Researcher: How does a nanobody hold on to a surface where acidic side chains, hydrophobic patches and exposed backbone lie side by side? That is the problem posed by our target, the autoproteolytic subunit of the error-prone translesion DNA polymerase V from Enterobacteriaceae.

The target sequence is: MATFSAFENPAQDFITSRIDLNELLAPNQNSIYYFKAAGECMIEGGISEGDLLVVDSSLNPEHGCIVIAVVEAEFIVRQLHLHPVVQLTPLNVKFKPIIIANEDTLDIFGVVTFIIKSAK

The starting nanobody is: QVQLQESGGGLVQAGGSLRLSCAASGSISSIRIMGWYRQAPGKQREFVAISLDEILDYAGSVKGRFTISRDNAKNTVYLQMNSLEPEDTAVYYCNVKKSVYNYWGQGTQVTVSA

Predicted starting complex, target first:
Amino acid sequence: MATFSAFENPAQDFITSRIDLNELLAPNQNSIYYFKAAGECMIEGGISEGDLLVVDSSLNPEHGCIVIAVVEAEFIVRQLHLHPVVQLTPLNVKFKPIIIANEDTLDIFGVVTFIIKSAK
Amino acid sequence: QVQLQESGGGLVQAGGSLRLSCAASGSISSIRIMGWYRQAPGKQREFVAISLDEILDYAGSVKGRFTISRDNAKNTVYLQMNSLEPEDTAVYYCNVKKSVYNYWGQGTQVTVSA
Repeated sequence: MATFSAFENPAQDFITSRIDLNELLAPNQNSIYYFKAAGECMIEGGISEGDLLVVDSSLNPEHGCIVIAVVEAEFIVRQLHLHPVVQLTPLNVKFKPIIIANEDTLDIFGVVTFIIKSAK
Repeated sequence: QVQLQESGGGLVQAGGSLRLSCAASGSISSIRIMGWYRQAPGKQREFVAISLDEILDYAGSVKGRFTISRDNAKNTVYLQMNSLEPEDTAVYYCNVKKSVYNYWGQGTQVTVSA
């Protein structure tokens, strides 16, 4: 049994349609992963401890993207810089970038496309 | 640059098994992220299995039937496919992630007859 109950005043309605979160965040479910952020390395980029990161593994990372990289068998979140040198850059002035001297050692799992914060 | 060569596809009856191989070559020191995807006619390419070093993950539809493994000395990833069903019929693609690139093989056809 389906129930439809909402009548909205069009003049005051700022939300005229339902948002399909799967369509917005994960239009291709087969390439989307969710990571829970830890630490402070990206706080100046708006990523705080406990935030949910939506990661698209199908994208080719570009300079300036926020990426999930694999370093010393751990996932870390950083901004990718490809020039003038390849580095994984924290968005926090208290922390130093990781310089990638040999690009063959750079392992990027995917690109962060959304940051989802709990309002509580 | 990474070149991928898949093999092991073919025709098999339902309930049967196949083992796919994908050898990576080119200017590479080590490969940590390797996986398998598949595309059936009229459908989007879908995830099958991935290996990140010793961490393995599978699509729900193949879990318990398919096993990904790898030989790091040969830069080769394998997909052992058991208890095959007609719904597993697809072109299977090897995937490698390195640096800022996704590398894909040309695919190998797997056909499962009833």

Modeller: It has to pair charges, cover nonpolar groups and satisfy hydrogen bonds within a small space. All the structures and binding effects we discuss are model predictions, not experimental findings. Numbering runs sequentially along each chain, with no antibody scheme.

At the start, the binder's CDR3 lies along the target's E103 to D107 and also reaches its S57, N60, P61 and L82. Binder R32 in CDR1 forms a salt bridge with target D107, and binder L52 in CDR2 rests against target V70 and F75.

Researcher: What happens with K98->R + S99->L in the binder's CDR3?

Modeller: The pair is predicted to be very damaging. K98 forms a salt bridge with target D107 and hydrogen-bonds to the backbone of D104, while S99 hydrogen-bonds to target E103 and pairs its backbone with L106. The mutant has no reliable placement on the target. Both side chains grow and may crowd this stretch, but their effects cannot be separated here. The starting design stays.

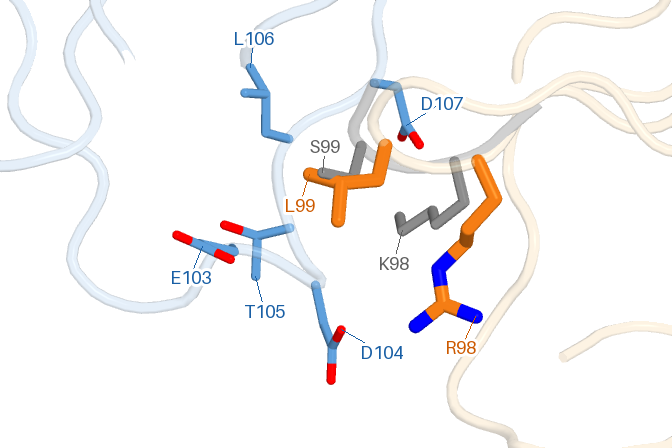
K98->R + S99->L near target E103, D104, L106 and D107, with old side chains in gray, new ones in orange and target residues in blue. These views use one predicted model apiece and draw its polar contacts as dashes; the description keeps to bonds found in a majority of the models.

Researcher: And S27->Y in CDR1 + N102->M in CDR3?

Modeller: Predicted binding is stronger, and both mutations are carried forward. Position 27 only grazes target D104 with either side chain. At 102, hydrogen bonds to target N60 give way to methionine lying against target S58. Binder R32 and K97 also gain hydrogen bonds to the target backbone, at E72 and F109 respectively. The interface may settle better overall, though this design cannot tell us which mutation is responsible.

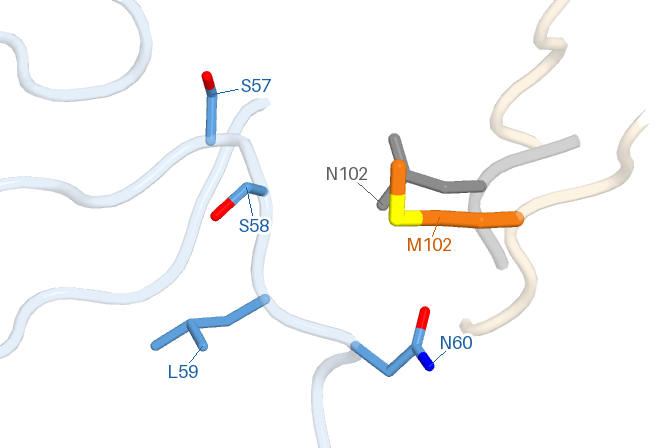
N102->M beside target S57, S58, L59 and N60.

Researcher: What does K98->R do alone on that background?

Modeller: It brings a large predicted loss against the best design so far. Lysine engages target D104 and D107, whereas the arginine version finds no dependable binding position. The charge is unchanged, so I infer that the longer side chain and its broad guanidinium group fit these acids poorly. K98 stays.

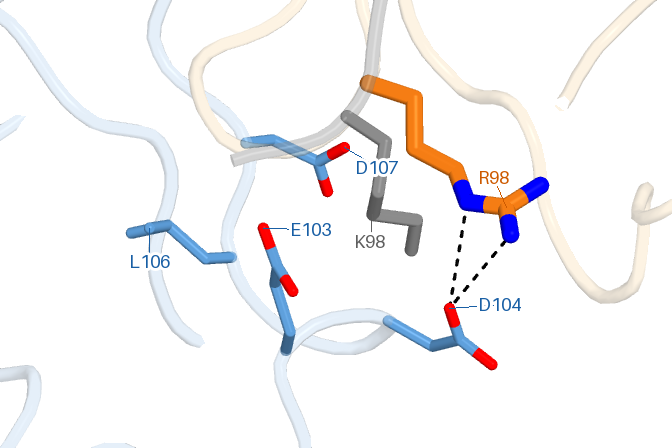
K98->R near target E103, D104, L106 and D107.

Researcher: How does I33->Y in the binder's CDR1 fare?

Modeller: Computed binding goes down sharply, so I33 is retained. Isoleucine only brushes target D107, I108 and F109, yet with tyrosine the complex becomes uncertain. Light contact need not mean spare room, and the ring may disturb either the interface or the binder's own loop.

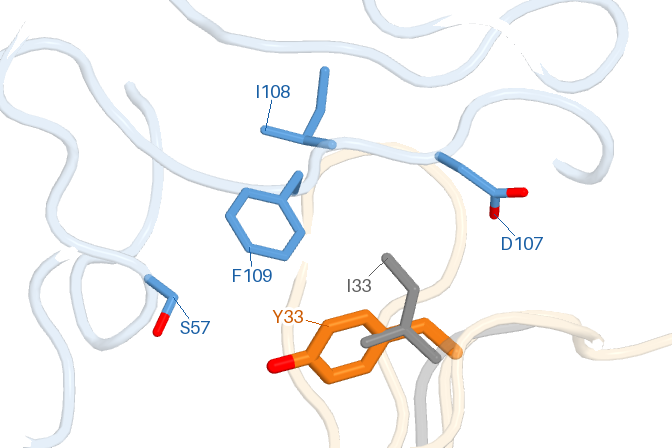
Binder I33->Y near target S57, D107, I108 and F109.

Researcher: What about L52->F in CDR2?

Modeller: That design is predicted to bind more weakly, and leucine stays. Both side chains lie against target V70 and F75. Elsewhere, binder S99 gains backbone hydrogen bonds to target D107 and I108, and binder V100 trades target P61 for L80, while binder R32 loses its packing against target D107. The larger ring seems to shift the interface without improving the fit.

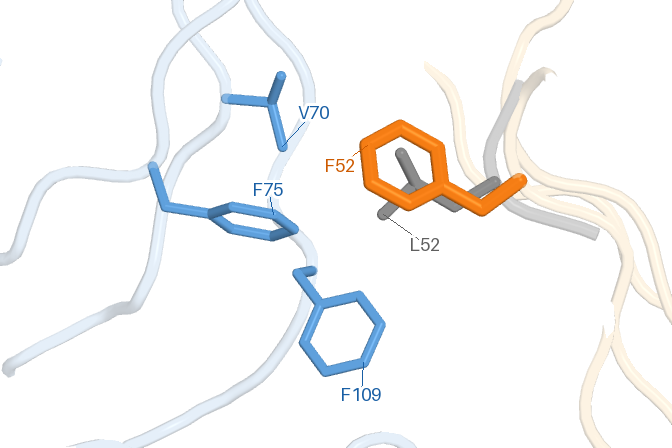
L52->F beside target V70, F75 and F109.

Researcher: And L52->F + D57->F, both in CDR2?

Modeller: Together they are predicted to be severely damaging, and neither is kept. Binder L52 covers target V70 and F75, and binder D57 hydrogen-bonds to target Y33, but the double mutant cannot be placed with confidence. Phenylalanine cannot make that hydrogen bond, which may explain why this is worse than L52->F alone. We do not see D57->F by itself, however.

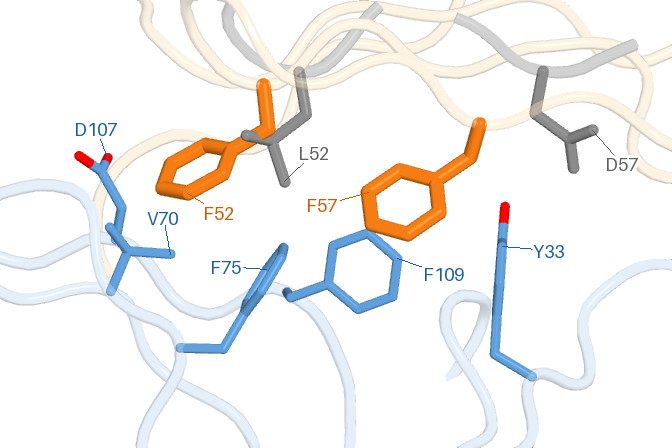
Binder L52->F + D57->F near target Y33, V70, F75 and F109.

Researcher: What comes of Y27->Q in CDR1?

Modeller: It is predicted to be tolerated, with essentially no change. Tyrosine just skims target D104, and glutamine makes no lasting contact, which fits a position at the rim of the interface. The best design so far keeps Y27.

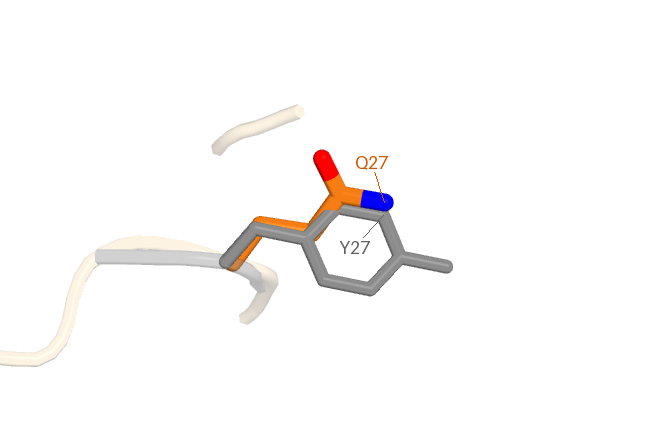
Y27->Q, with no target residue close enough to be drawn.

Researcher: How about R32->K in the same loop?

Modeller: Predicted binding is weaker, so R32 remains. Arginine hydrogen-bonds to the backbone of target E72 and forms a salt bridge with target D107. Lysine still touches D107 but makes neither polar interaction. Its shorter reach and single amino group probably cannot replace the spread of donors on arginine.

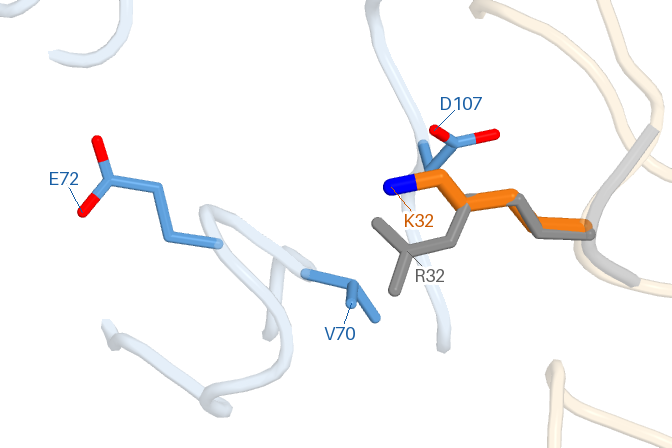
R32->K near target V70, E72 and D107.

Researcher: What does S99->T do in CDR3?

Modeller: It gives a predicted loss and is not kept. Threonine preserves serine's backbone pairing with target L106, touches E103, and adds backbone hydrogen bonds to D107 and I108. However, binder R32 loses its salt bridge and packing with target D107, and binder V100 leaves target P61. The branched side chain may sit awkwardly here despite the added bonds.

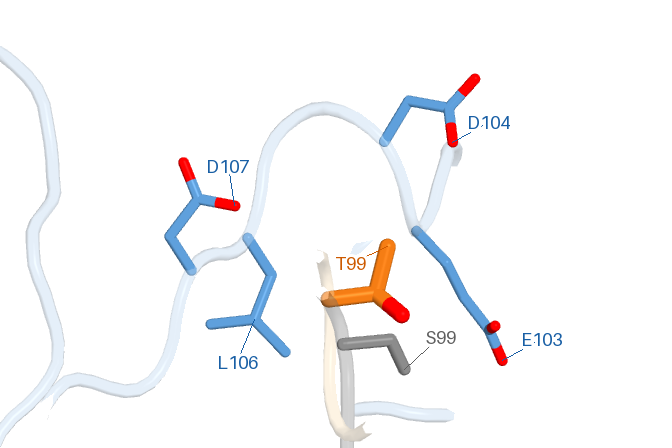
S99->T near target E103, D104, L106 and D107.

Researcher: And K97->A, also in CDR3?

Modeller: Computed binding falls steeply, so lysine stays. K97 hydrogen-bonds to the backbone of target S57 and F109, and with alanine no convincing complex emerges. A methyl group can neither span that distance nor donate to carbonyl oxygens, which suggests that the lysine acts as an anchor.

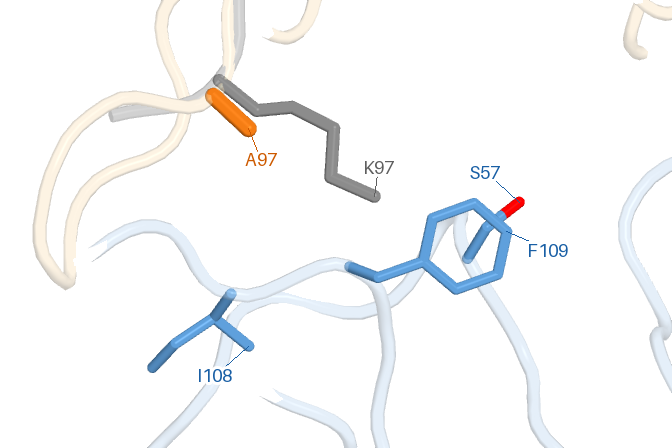
K97->A near target S57, I108 and F109.

Researcher: What happens with I33->V in the binder's CDR1?

Modeller: That design is predicted to bind far more weakly, and I33 stays. Isoleucine's faint contacts with target D107, I108 and F109 give way to an uncertain placement. Those contacts do not explain so large an effect from removing one carbon. Since tyrosine is also unfavorable, isoleucine's exact shape may support the surrounding loops.

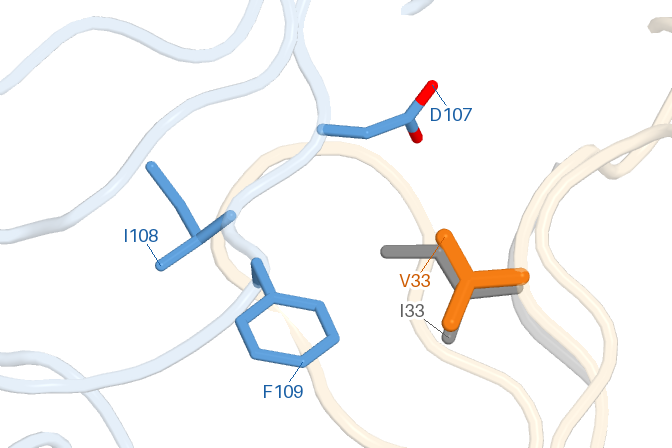
Binder I33->V near target D107, I108 and F109.

Researcher: How does K97->R compare in CDR3?

Modeller: It is predicted to be damaging, though less so than alanine, and K97 is retained. Arginine keeps the hydrogen bonds to the backbone of target S57 and F109 and also presses against S57, but binder R32 loses its bond to target E72. A long donor seems necessary here, with the bulkier one perhaps nudging the binder out of position.

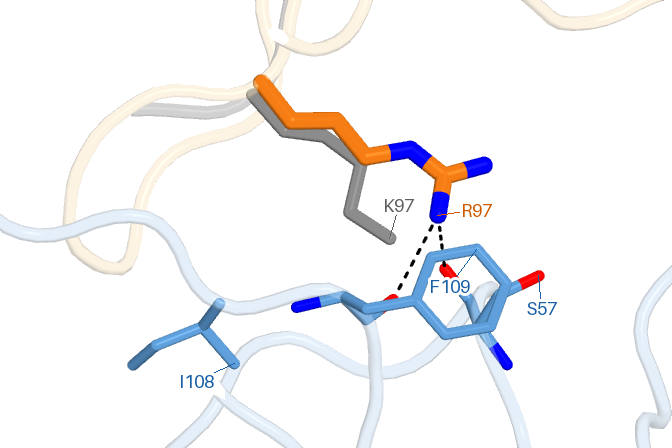
K97->R near target S57, I108 and F109.

Researcher: What about S99->A in that loop?

Modeller: Computed binding goes up, and this becomes the best design so far. In place of serine's backbone pairing with target L106, alanine makes backbone hydrogen bonds to D107 and I108 and touches E103. Binder K98 gains a salt bridge with target D104 while losing its bond to that residue's backbone. Binder Y37 meets target S58, and binder V100 meets target L80, although binder R32 lets go of target D107.

Threonine makes those new backbone bonds too, so they cannot be the whole explanation. I infer that a small, unbranched side chain lets the chains pair more comfortably.

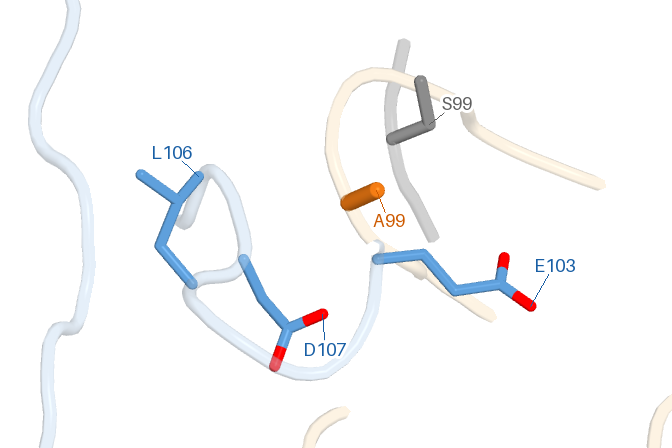
S99->A beside target E103, L106 and D107.

Researcher: With A99 in place, what does K98->R do?

Modeller: There is a large predicted loss, so K98 stays. Lysine forms salt bridges with both target D104 and D107, while arginine keeps only D104. Binder R45 gains a backbone hydrogen bond to target N28, but binder D57 and M102 lose packing against target Y33 and L59 respectively. This supports the idea that lysine's shape suits the space between the acids.

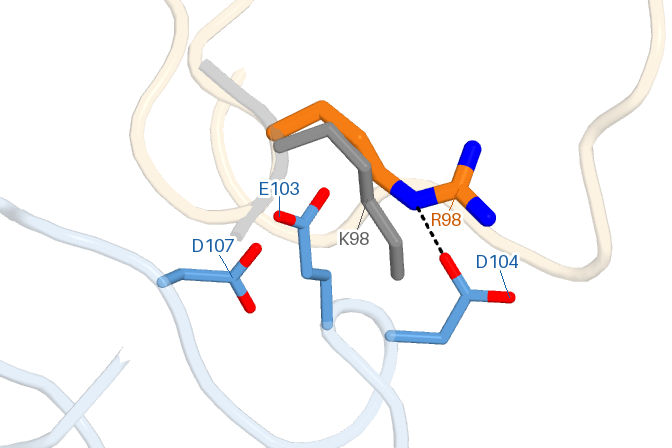
K98->R near target E103, D104 and D107.

Researcher: And Y27->S, which restores the starting residue?

Modeller: The design is predicted to bind more weakly, and Y27 remains. Tyrosine has no lasting target contact at this stage, and serine merely grazes target D104. Binder R32 moves from target E72 back to D107, and binder K98 regains the backbone of target D104. Binder Y37 and D57 lose packing against target S58 and Y33 respectively. The effect looks indirect, perhaps through loop shape, and glutamine's earlier result suggests that a ring is not essential.

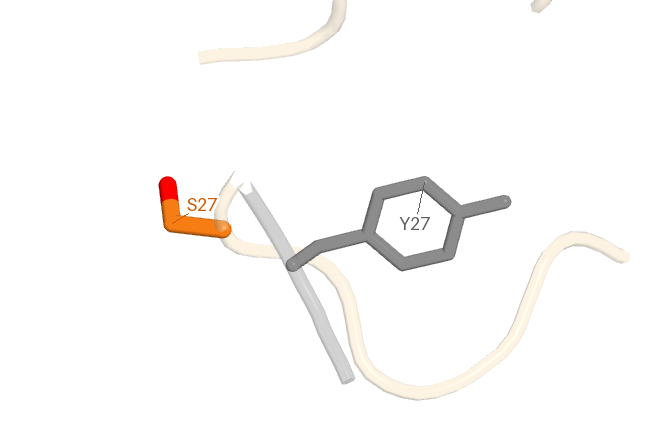
Y27->S, with no target residue near enough to be shown.

Researcher: What is the result of L52->R in CDR2?

Modeller: Predicted binding is much weaker, so L52 stays. Leucine covers target V70 and F75, whereas the arginine design has no well-defined position on the target. Burying a charge against that nonpolar patch is probably costly.

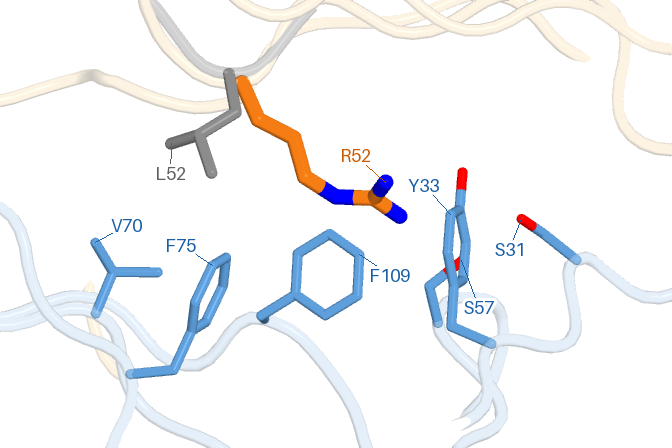
L52->R laid onto the earlier design's pose, near target Y33, V70, F75 and F109.

Researcher: How does I55->E in CDR2 fare?

Modeller: It is predicted to be advantageous and is carried forward. Neither side chain makes steady contact with the target. Elsewhere, binder R32, I33 and V100 gain packing against target E72, F109 and I100 respectively, while binder A99, V100 and M102 lose it against target E103, L82 and L59. No direct contact explains the predicted gain. Glutamate may simply suit a solvent-facing loop position better.

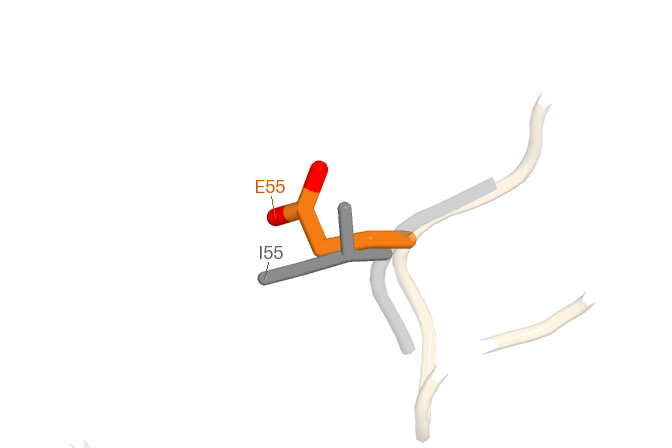
I55->E, with no target residue close enough to be drawn.

Researcher: Which design is best overall?

Modeller: The one carrying S27->Y + I55->E + S99->A + N102->M. It is predicted to bind far more tightly than the start, although its modelled interface is only moderately confident.

Its sequence is: QVQLQESGGGLVQAGGSLRLSCAASGYISSIRIMGWYRQAPGKQREFVAISLDEELDYAGSVKGRFTISRDNAKNTVYLQMNSLEPEDTAVYYCNVKKAVYMYWGQGTQVTVSA

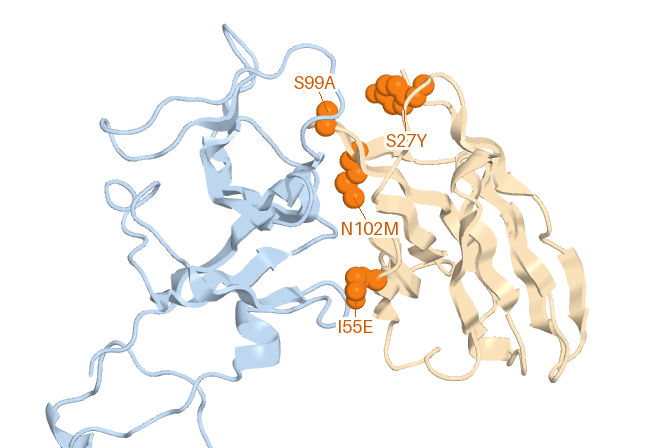
The whole final complex, with the target in pale blue, the binder in pale orange and side chains that differ from the start as orange spheres.

Researcher: So what does this target want from a binder?

Modeller: The predictions favor a CDR3 with lysine at 97 to reach the backbone of target S57 and F109, lysine at 98 to pair with target D104 and D107, and a small alanine at 99, where the backbone bonds to target D107 and I108. In the final model, binder V100 also sits among target L80, V86, I100 and I108, and binder M102 lies against target S58 and N60, though neither is varied alone.

Outside CDR3, they favor arginine at 32 for target E72, isoleucine at 33 beside target F109, and leucine at 52 over target V70 and F75. Binder D57 supplies a hydrogen bond to target Y33 that seems worth keeping. Away from direct contact, they prefer glutamate at 55 and tyrosine at 27, where glutamine is also tolerated.

They argue against swapping lysine and arginine at 32, 97 or 98, truncating 97, adding bulk at 99, resizing 33, or putting a ring or positive charge at 52. At this site, the predictions reward the exact shape of a side chain as well as its charge or hydrophobicity.